Improving a minibinder against the Psychrobacter regulator HpaR

The target is HpaR, the homoprotocatechuate degradation operon regulator from Psychrobacter: MSQSYRNLPFLLLKARENLMVQFRPILNKYNVTEQQWRIIRALKEHGDLEPRQLCHYCIILSPSMAGILKRMEEAELIQKIPMEDQRRISIRLTDKAHELHTEALKESNLQYKAIEDKIGKKAMKELYVLLDDLIDEFVD

The starting design is a minibinder of 71 residues: SRQEAKQYLDAADEIVQDIYDQAVASIFSEEGEKGFEELSPEFQAWFKAAEDGNDEKIIEAVLKLIEKFAQ

The predicted pose of the binder on its target:
Amino acid sequence: MSQSYRNLPFLLLKARENLMVQFRPILNKYNVTEQQWRIIRALKEHGDLEPRQLCHYCIILSPSMAGILKRMEEAELIQKIPMEDQRRISIRLTDKAHELHTEALKESNLQYKAIEDKIGKKAMKELYVLLDDLIDEFVD
Amino acid sequence: SRQEAKQYLDAADEIVQDIYDQAVASIFSEEGEKGFEELSPEFQAWFKAAEDGNDEKIIEAVLKLIEKFAQ
């Protein structure tokens, strides 16, 4: 008897989208896209990063990055810092972006608490463990 | 307007990422494989428009991707 599996990658994508719906009002309030928020979070966590590192950490298609960074710079969320190799640049958060992150993170944490209350604390903890294990098993 | 153009381009980047992620996630099903094949020429058009920095072509390519993905 053959066994078929549900498409796990697609199941995870649907779960991700349903969760992101819960956070989208916060992103809209601060006038940032999810991709821009991921960039802000990555720069907060790692410090200044090159565009290619941002593509990697943020899972953003490389053709999109230049336009995203251009518009973030126009919105005064990032600044471009020349590296010692003047042909390369590093991306740094502005003070505006740091303040945005601090305020949005407070609302994000409240939203995480609301999700935890709905799913159950034990179930949410187990979900994080299973997802971490899955990610770790297939690290490039 | 400039604010409207920014909103359209920001949305376009999110939409193309979502379509790409769905296509990749679906390659392990008959429906997903068919969808990926149908998006391939349109995705290539988006890739070129994005490399060229042509905002009008980016929006046009993304609209075609949406149309194809909905089928």
């Amino acid at each position: 008897m053959s066994q078929s599996y549900r498409n796990l990658p697609f199941l995870l994508l649907k779960a991700r989208e349903n969760l992101m719906v819960q956070f989208r009002p916060i992103l809209n309030k601060y006038n940032v896209t999810e991709q821009q928020w991921r960039i802000i979070r990555a720069l907060k966590e790692h410090g200044d990063l090159e565009p290619r590192q941002l593509c990697h950490y943020c899972i953003i298609l490389s053709p999109s990055m230049a336009g995203i960074l251009k518009r973030m710079e126009e919105a005064e969320l990032i600044q471009k810092i020349p590296m010692e190799d003047q042909r390369r640049i590093s991306i740094r958060l502005t003070d505006k972006a740091h303040e945005l992150h601090t305020e949005a993170l407070k609302e994000s944490n409240l939203q995480y608490k609301a999700i935890e209350d709905k799913i159950g604390k034990k179930a949410m903890k187990e979900l994080y463990v299973l997802l971490d294990d899955l990610i770790d098993e297939f690290v490039d | 307007s400039r604010q409207e153009a920014k909103q359209y381009l920001d949305a376009a980047d999110e939409i193309v990422q979502d379509i790409y992620d769905q296509a990749v996630a679906s390659i392990f099903s008959e429906e997903g494989e068919k969808g990926f094949e149908e998006l391939s020429p349109e995705f290539q058009a988006w890739f070129k428009a994005a490399e060229d920095g042509n905002d009008e072509k980016i929006i046009e390519a993304v609209l075609k991707l949406i149309e194809k993905f909905a089928q």

The site on the target combines helical residues (P9, F10, L13, E17, E34 to Q36, P63, S64, I68, R71 and E74) with loop residues (N7, T33 and I59 to L61). The binder meets it mainly with its first two helices. All structures and effects on binding described here come from computation, not from laboratory measurement. Each trial makes one edit to the parent sequence, meaning the best design so far, and is judged against it.

The first trial is D13->F, which the model estimates to diminish binding. In the starting design, D13 on the binder's first helix lies against target I68 and forms a salt bridge with target R71. Phenylalanine has no charge to offer the arginine, which is a plausible cause, but the variant cannot be placed reliably enough to read its contacts. The aspartate stays.

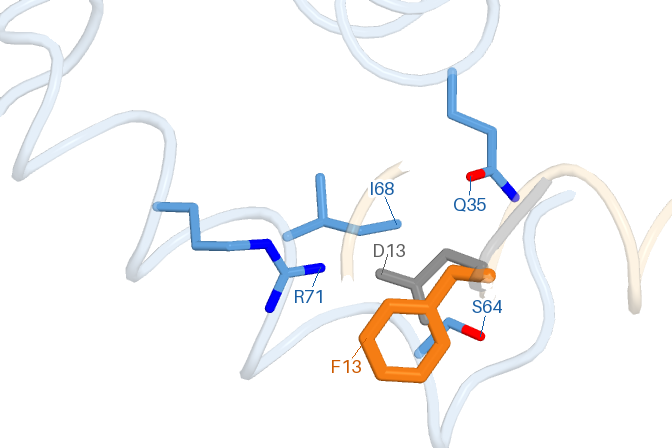
D13->F laid onto the earlier design's pose near target Q35, S64, I68 and R71, with the old side chain gray, the new one orange and target residues blue. Dashes in these pictures mark polar contacts in a single prediction; the text counts only contacts that most of the models share.

Relative to the parent sequence, K6->N makes the predicted interaction much stronger. Near the start of the first helix, the lysine rests against target R71. Asparagine keeps that contact and adds a hydrogen bond to target E74, while binder D13 gains one to target S64. A neutral amide probably suits this spot because it can bond to the glutamate without setting a positive charge beside the arginine. N6 is carried forward.

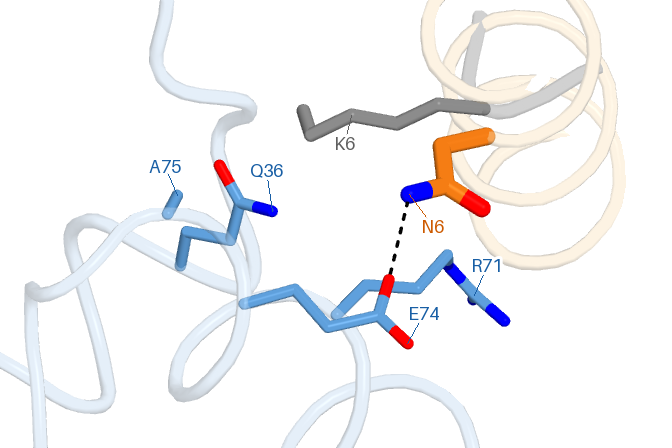
K6->N with target Q36, R71, E74 and A75.

The F47->A substitution, in the second helix, enhances predicted affinity. Both the phenylalanine and the alanine touch target P63, so the contacts alone do not explain the gain. One reading is that a methyl group is enough here, and that a smaller side chain lets the helix settle more comfortably against the proline. A47 joins N6 in the parent sequence.

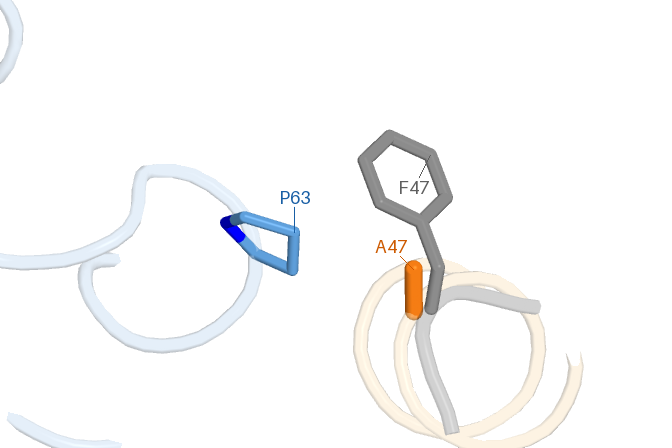
F47->A beside target P63.

When D13->F is put into this updated binder, computed affinity falls. The aspartate now has both a hydrogen bond to target S64 and the salt bridge to R71. The ring lies against target S64, G67, I68 and R71 but can make neither polar interaction. Broader packing, even with new contacts from binder E14 and E51, apparently does not make up the loss, and the edit is dropped.

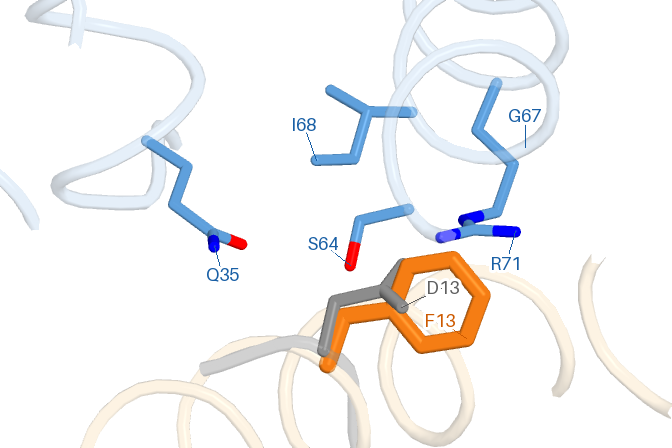
D13->F among target Q35, S64, G67, I68 and R71.

The binder with Q17->Y is expected to bind far less tightly than the parent sequence. Q17, in the first helix, rests on target L61 and hydrogen bonds to its backbone. Tyrosine keeps both interactions, reaches target Q35 and I60, and forms its own hydrogen bond to target S64. However, binder D13 loses its hold on that serine, suggesting that the ring gains its contacts at a neighbor's expense. Q17 is retained.

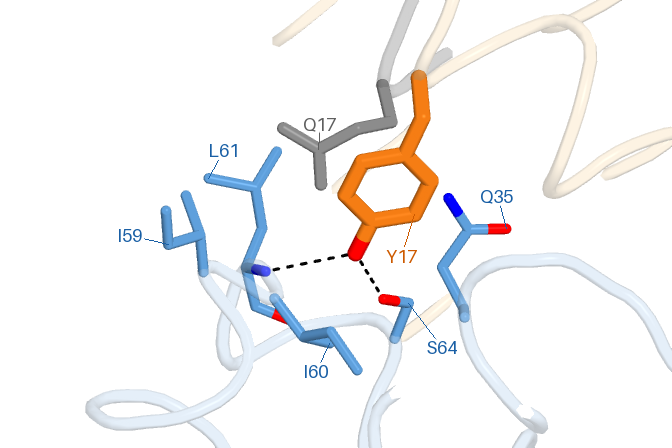
Q17->Y with target Q35, I59, I60, L61 and S64.

If the binder takes on Q22->L, its modelled engagement with the target is essentially preserved. Farther along the first helix, the glutamine touches target L13, and leucine touches both L13 and F10. A hydrophobic side chain is a natural match for these residues, yet the extra contact brings no clear benefit. The parent sequence keeps Q22.

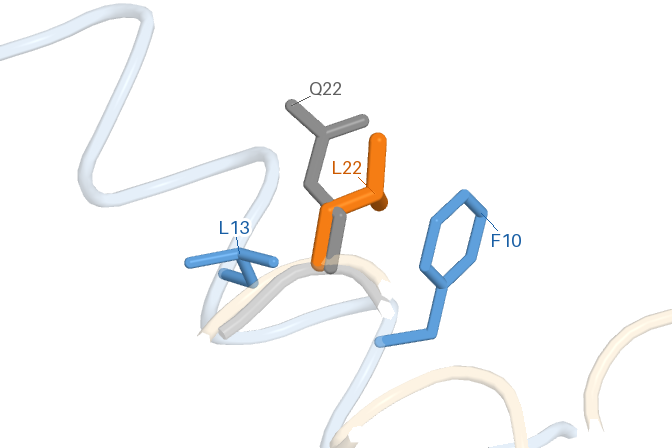
Q22->L next to target F10 and L13.

The model estimates that A50->V greatly diminishes binding. This second-helix position contacts target P63 with either side chain, while elsewhere binder D21 loses contact with target L13. Valine branches close to the backbone and is less favorable in a helix than alanine. Its bulk may prevent a close approach to the proline, and it is not adopted.

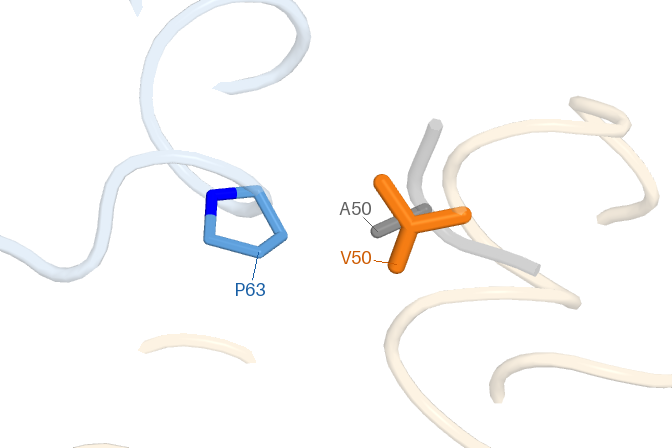
A50->V beside target P63.

Compared with the parent sequence, W46->S makes the predicted interaction much weaker. From the second helix, the tryptophan spreads across target L61, P63 and S64, whereas serine makes no lasting contact with the target. The hydrogen bond from binder D13 to target S64 disappears too. The large ring thus appears to cover this patch and help steady the polar interaction nearby, so W46 remains.

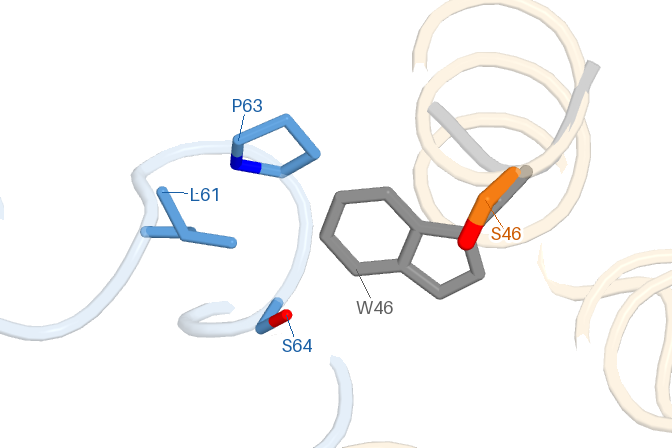
W46->S with target L61, P63 and S64.

The A25->Q substitution reduces predicted affinity. Toward the end of the first helix, alanine nestles against target P9 and F10, with a backbone hydrogen bond to target N7. Glutamine touches P9 and L13 instead, giving up both F10 and the hydrogen bond, and binder D21 leaves target L13. The longer side chain probably holds the helix away from this surface. The edit is discarded.

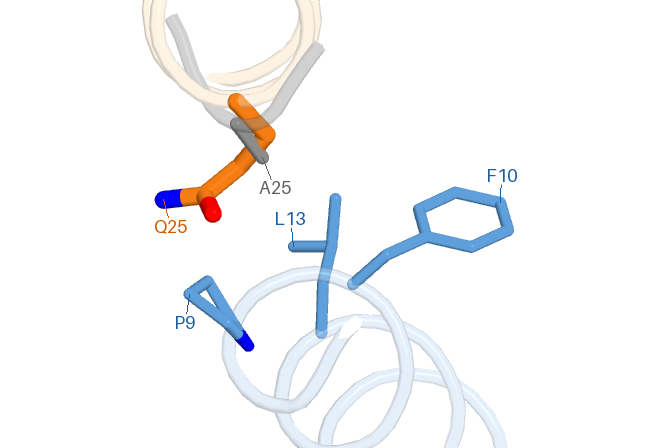
A25->Q near target P9, F10 and L13.

With D10->Q in the binder, computed affinity falls sharply. The first-helix aspartate touches target T33, hydrogen bonds to Q36 and forms a salt bridge with R71. Glutamine still reaches T33 and R71, but both polar interactions are gone. Being polar is evidently not enough, and the site seems to call for a short, negatively charged side chain. D10 is kept.

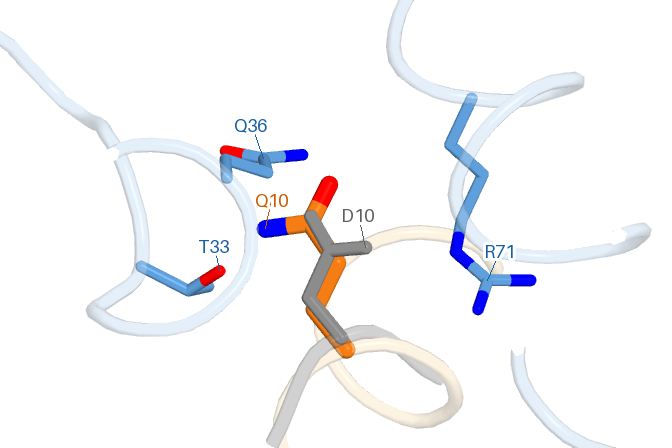
D10->Q with target T33, Q36 and R71.

The binder with A25->R is predicted to bind far less tightly than the parent sequence. Like glutamine, arginine touches target P9 and L13 while losing alanine's contact with F10 and its backbone hydrogen bond to N7. Binder D21 again parts from target L13. Together, the two variants suggest that long polar side chains fit poorly in this close, largely hydrophobic spot, and alanine stays.

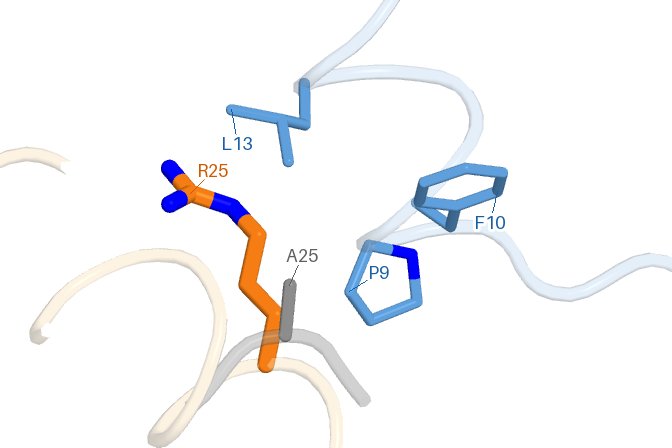
A25->R near target P9, F10 and L13.

If the binder takes on V16->I, its engagement with the target is expected to remain about the same. Valine at this first-helix position only grazes target L61, and isoleucine does no more. The two are chemically similar, and the added carbon finds nothing new to pack against. The parent sequence is unchanged.

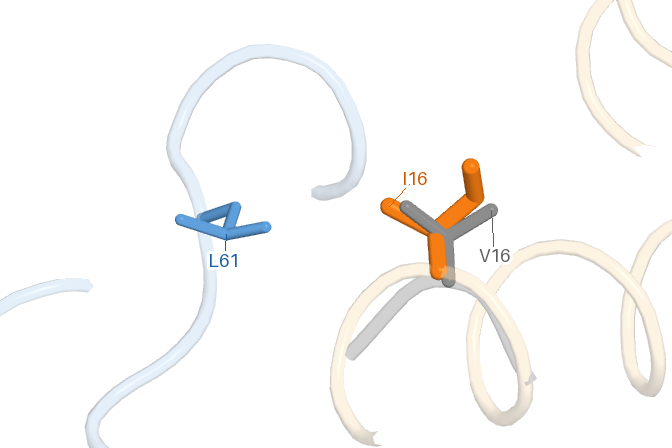
V16->I near target L61.

By the model's estimate, A50->F greatly diminishes binding. Alanine sits against target P63, but the phenylalanine variant has no dependable modelled position on the target, so its contacts are unknown. Taken with the valine result, this suggests that there is little spare room at position 50. The edit is set aside.

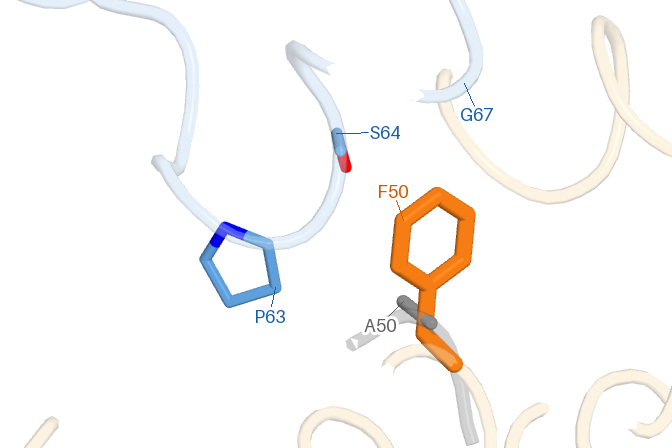
A50->F with target P63, S64 and G67.

Relative to the parent sequence, A47->K makes the predicted interaction weaker. Lysine contacts target P63 as alanine does, though binder D21 loses its contact with target L13. The local contacts give no clear cause. Since alanine has now fared better than both an aromatic ring and a long charged chain, small size is the likeliest common explanation. A47 is retained.

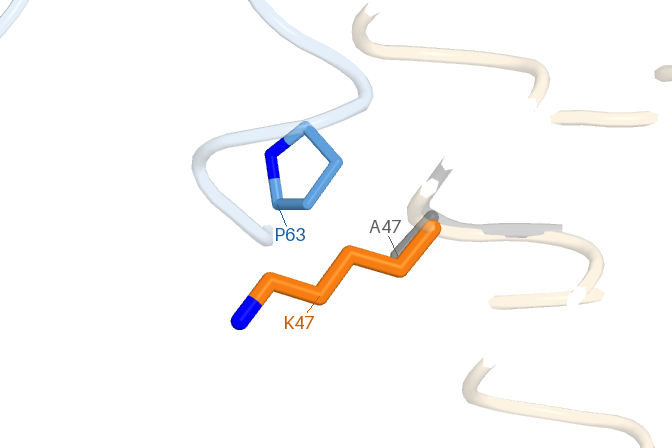
A47->K beside target P63.

The E37->K substitution enhances predicted affinity. Neither side chain at this second-helix position makes a persistent contact with the target, so the interface does not account for the result. Reversing a charge could alter longer-range electrostatics or the stability of the acid-rich binder, but these are only possibilities. K37 is carried forward alongside N6 and A47.

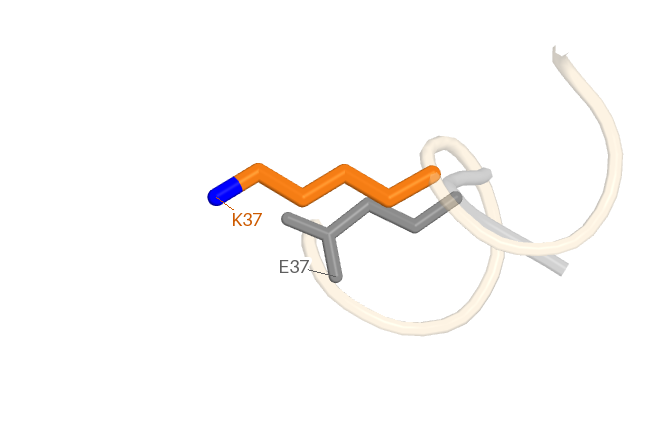
E37->K, with no target residue close enough to be drawn.

When D13->F is put into the binder carrying K37, computed affinity falls steeply. Once more the ring lies against target S64, G67, I68 and R71, at the cost of the hydrogen bond to S64 and the salt bridge to R71. Binder E51 gains contact with target P63, while binder D21 loses target L13. The same direction of effect in three backgrounds supports the inference that the carboxylate matters, and D13 stays.

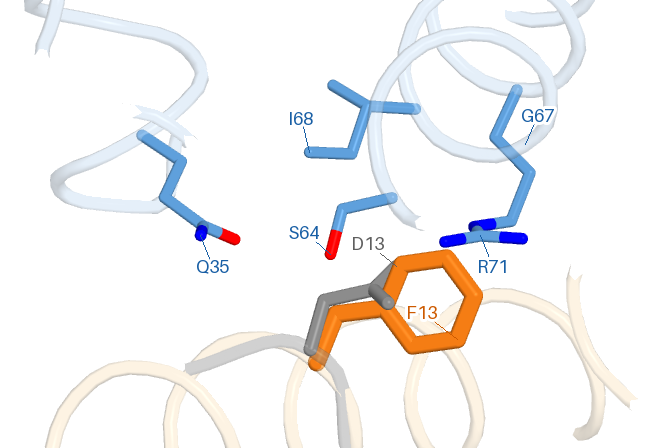
D13->F in the K37 background, among target Q35, S64, G67, I68 and R71.

The binder with D18->K is expected to bind less tightly than the parent sequence. D18, on the first helix, lies close to the like charge of target E17, so a charge reversal might seem attractive. The lysine, however, only brushes E17 and forms no salt bridge. These contacts do not explain why the prediction worsens, and the edit is not kept.

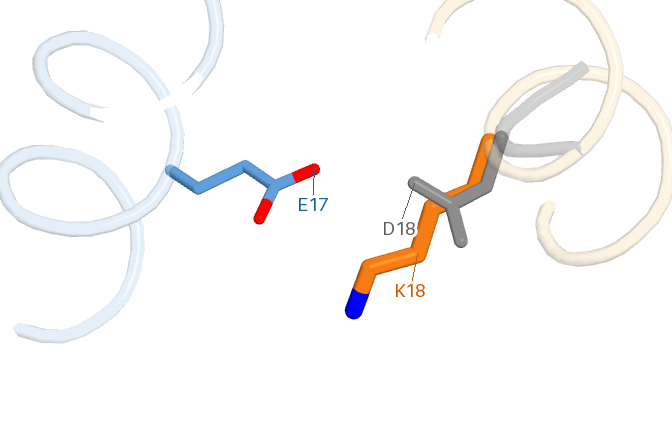
D18->K near target E17.

The best design overall combines K6->N, F47->A and E37->K. It has a confidently modelled interface and is predicted to bind much better than the starting design.

Its sequence is: SRQEANQYLDAADEIVQDIYDQAVASIFSEEGEKGFKELSPEFQAWAKAAEDGNDEKIIEAVLKLIEKFAQ

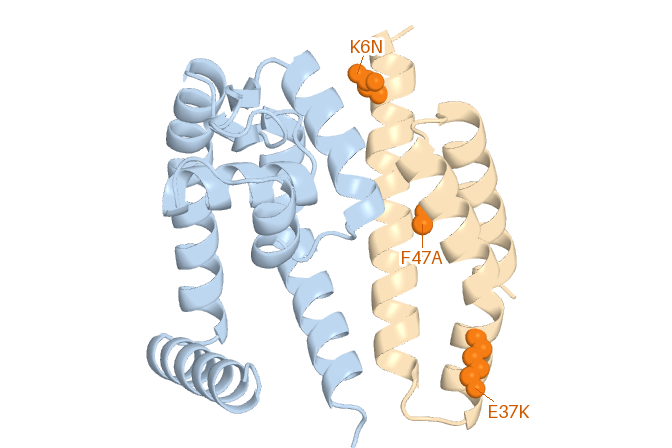
The whole final complex, with the target pale blue, the binder pale orange and the side chains that differ from the start as orange spheres.

Against HpaR, the predictions favor a cluster of short polar side chains on the binder's first helix. D10 and D13 both pair with target R71 and hydrogen bond to target Q36 and S64, respectively. Neutral N6 bonds to target E74, which also forms a salt bridge with binder R2 in the final model. Glutamine at binder position 17 reaches the backbone of target L61 without displacing D13.

Around target L61, P63 and S64, the predictions favor one large aromatic residue, binder W46, accompanied by alanines at 47 and 50. Alanine is also preferred at binder position 25, against target P9 and F10. Binder positions 16 and 22 tolerate the hydrophobic replacements tried, and lysine is favored over glutamate at 37 for reasons the contacts leave open.

The changes to avoid, by these predictions, are removing the charge at binder position 10 or 13, shrinking W46 to serine, enlarging the three alanines, and placing tyrosine at 17 or lysine at 18. Extra contacts are not favored when they cost the existing salt bridges and hydrogen bonds.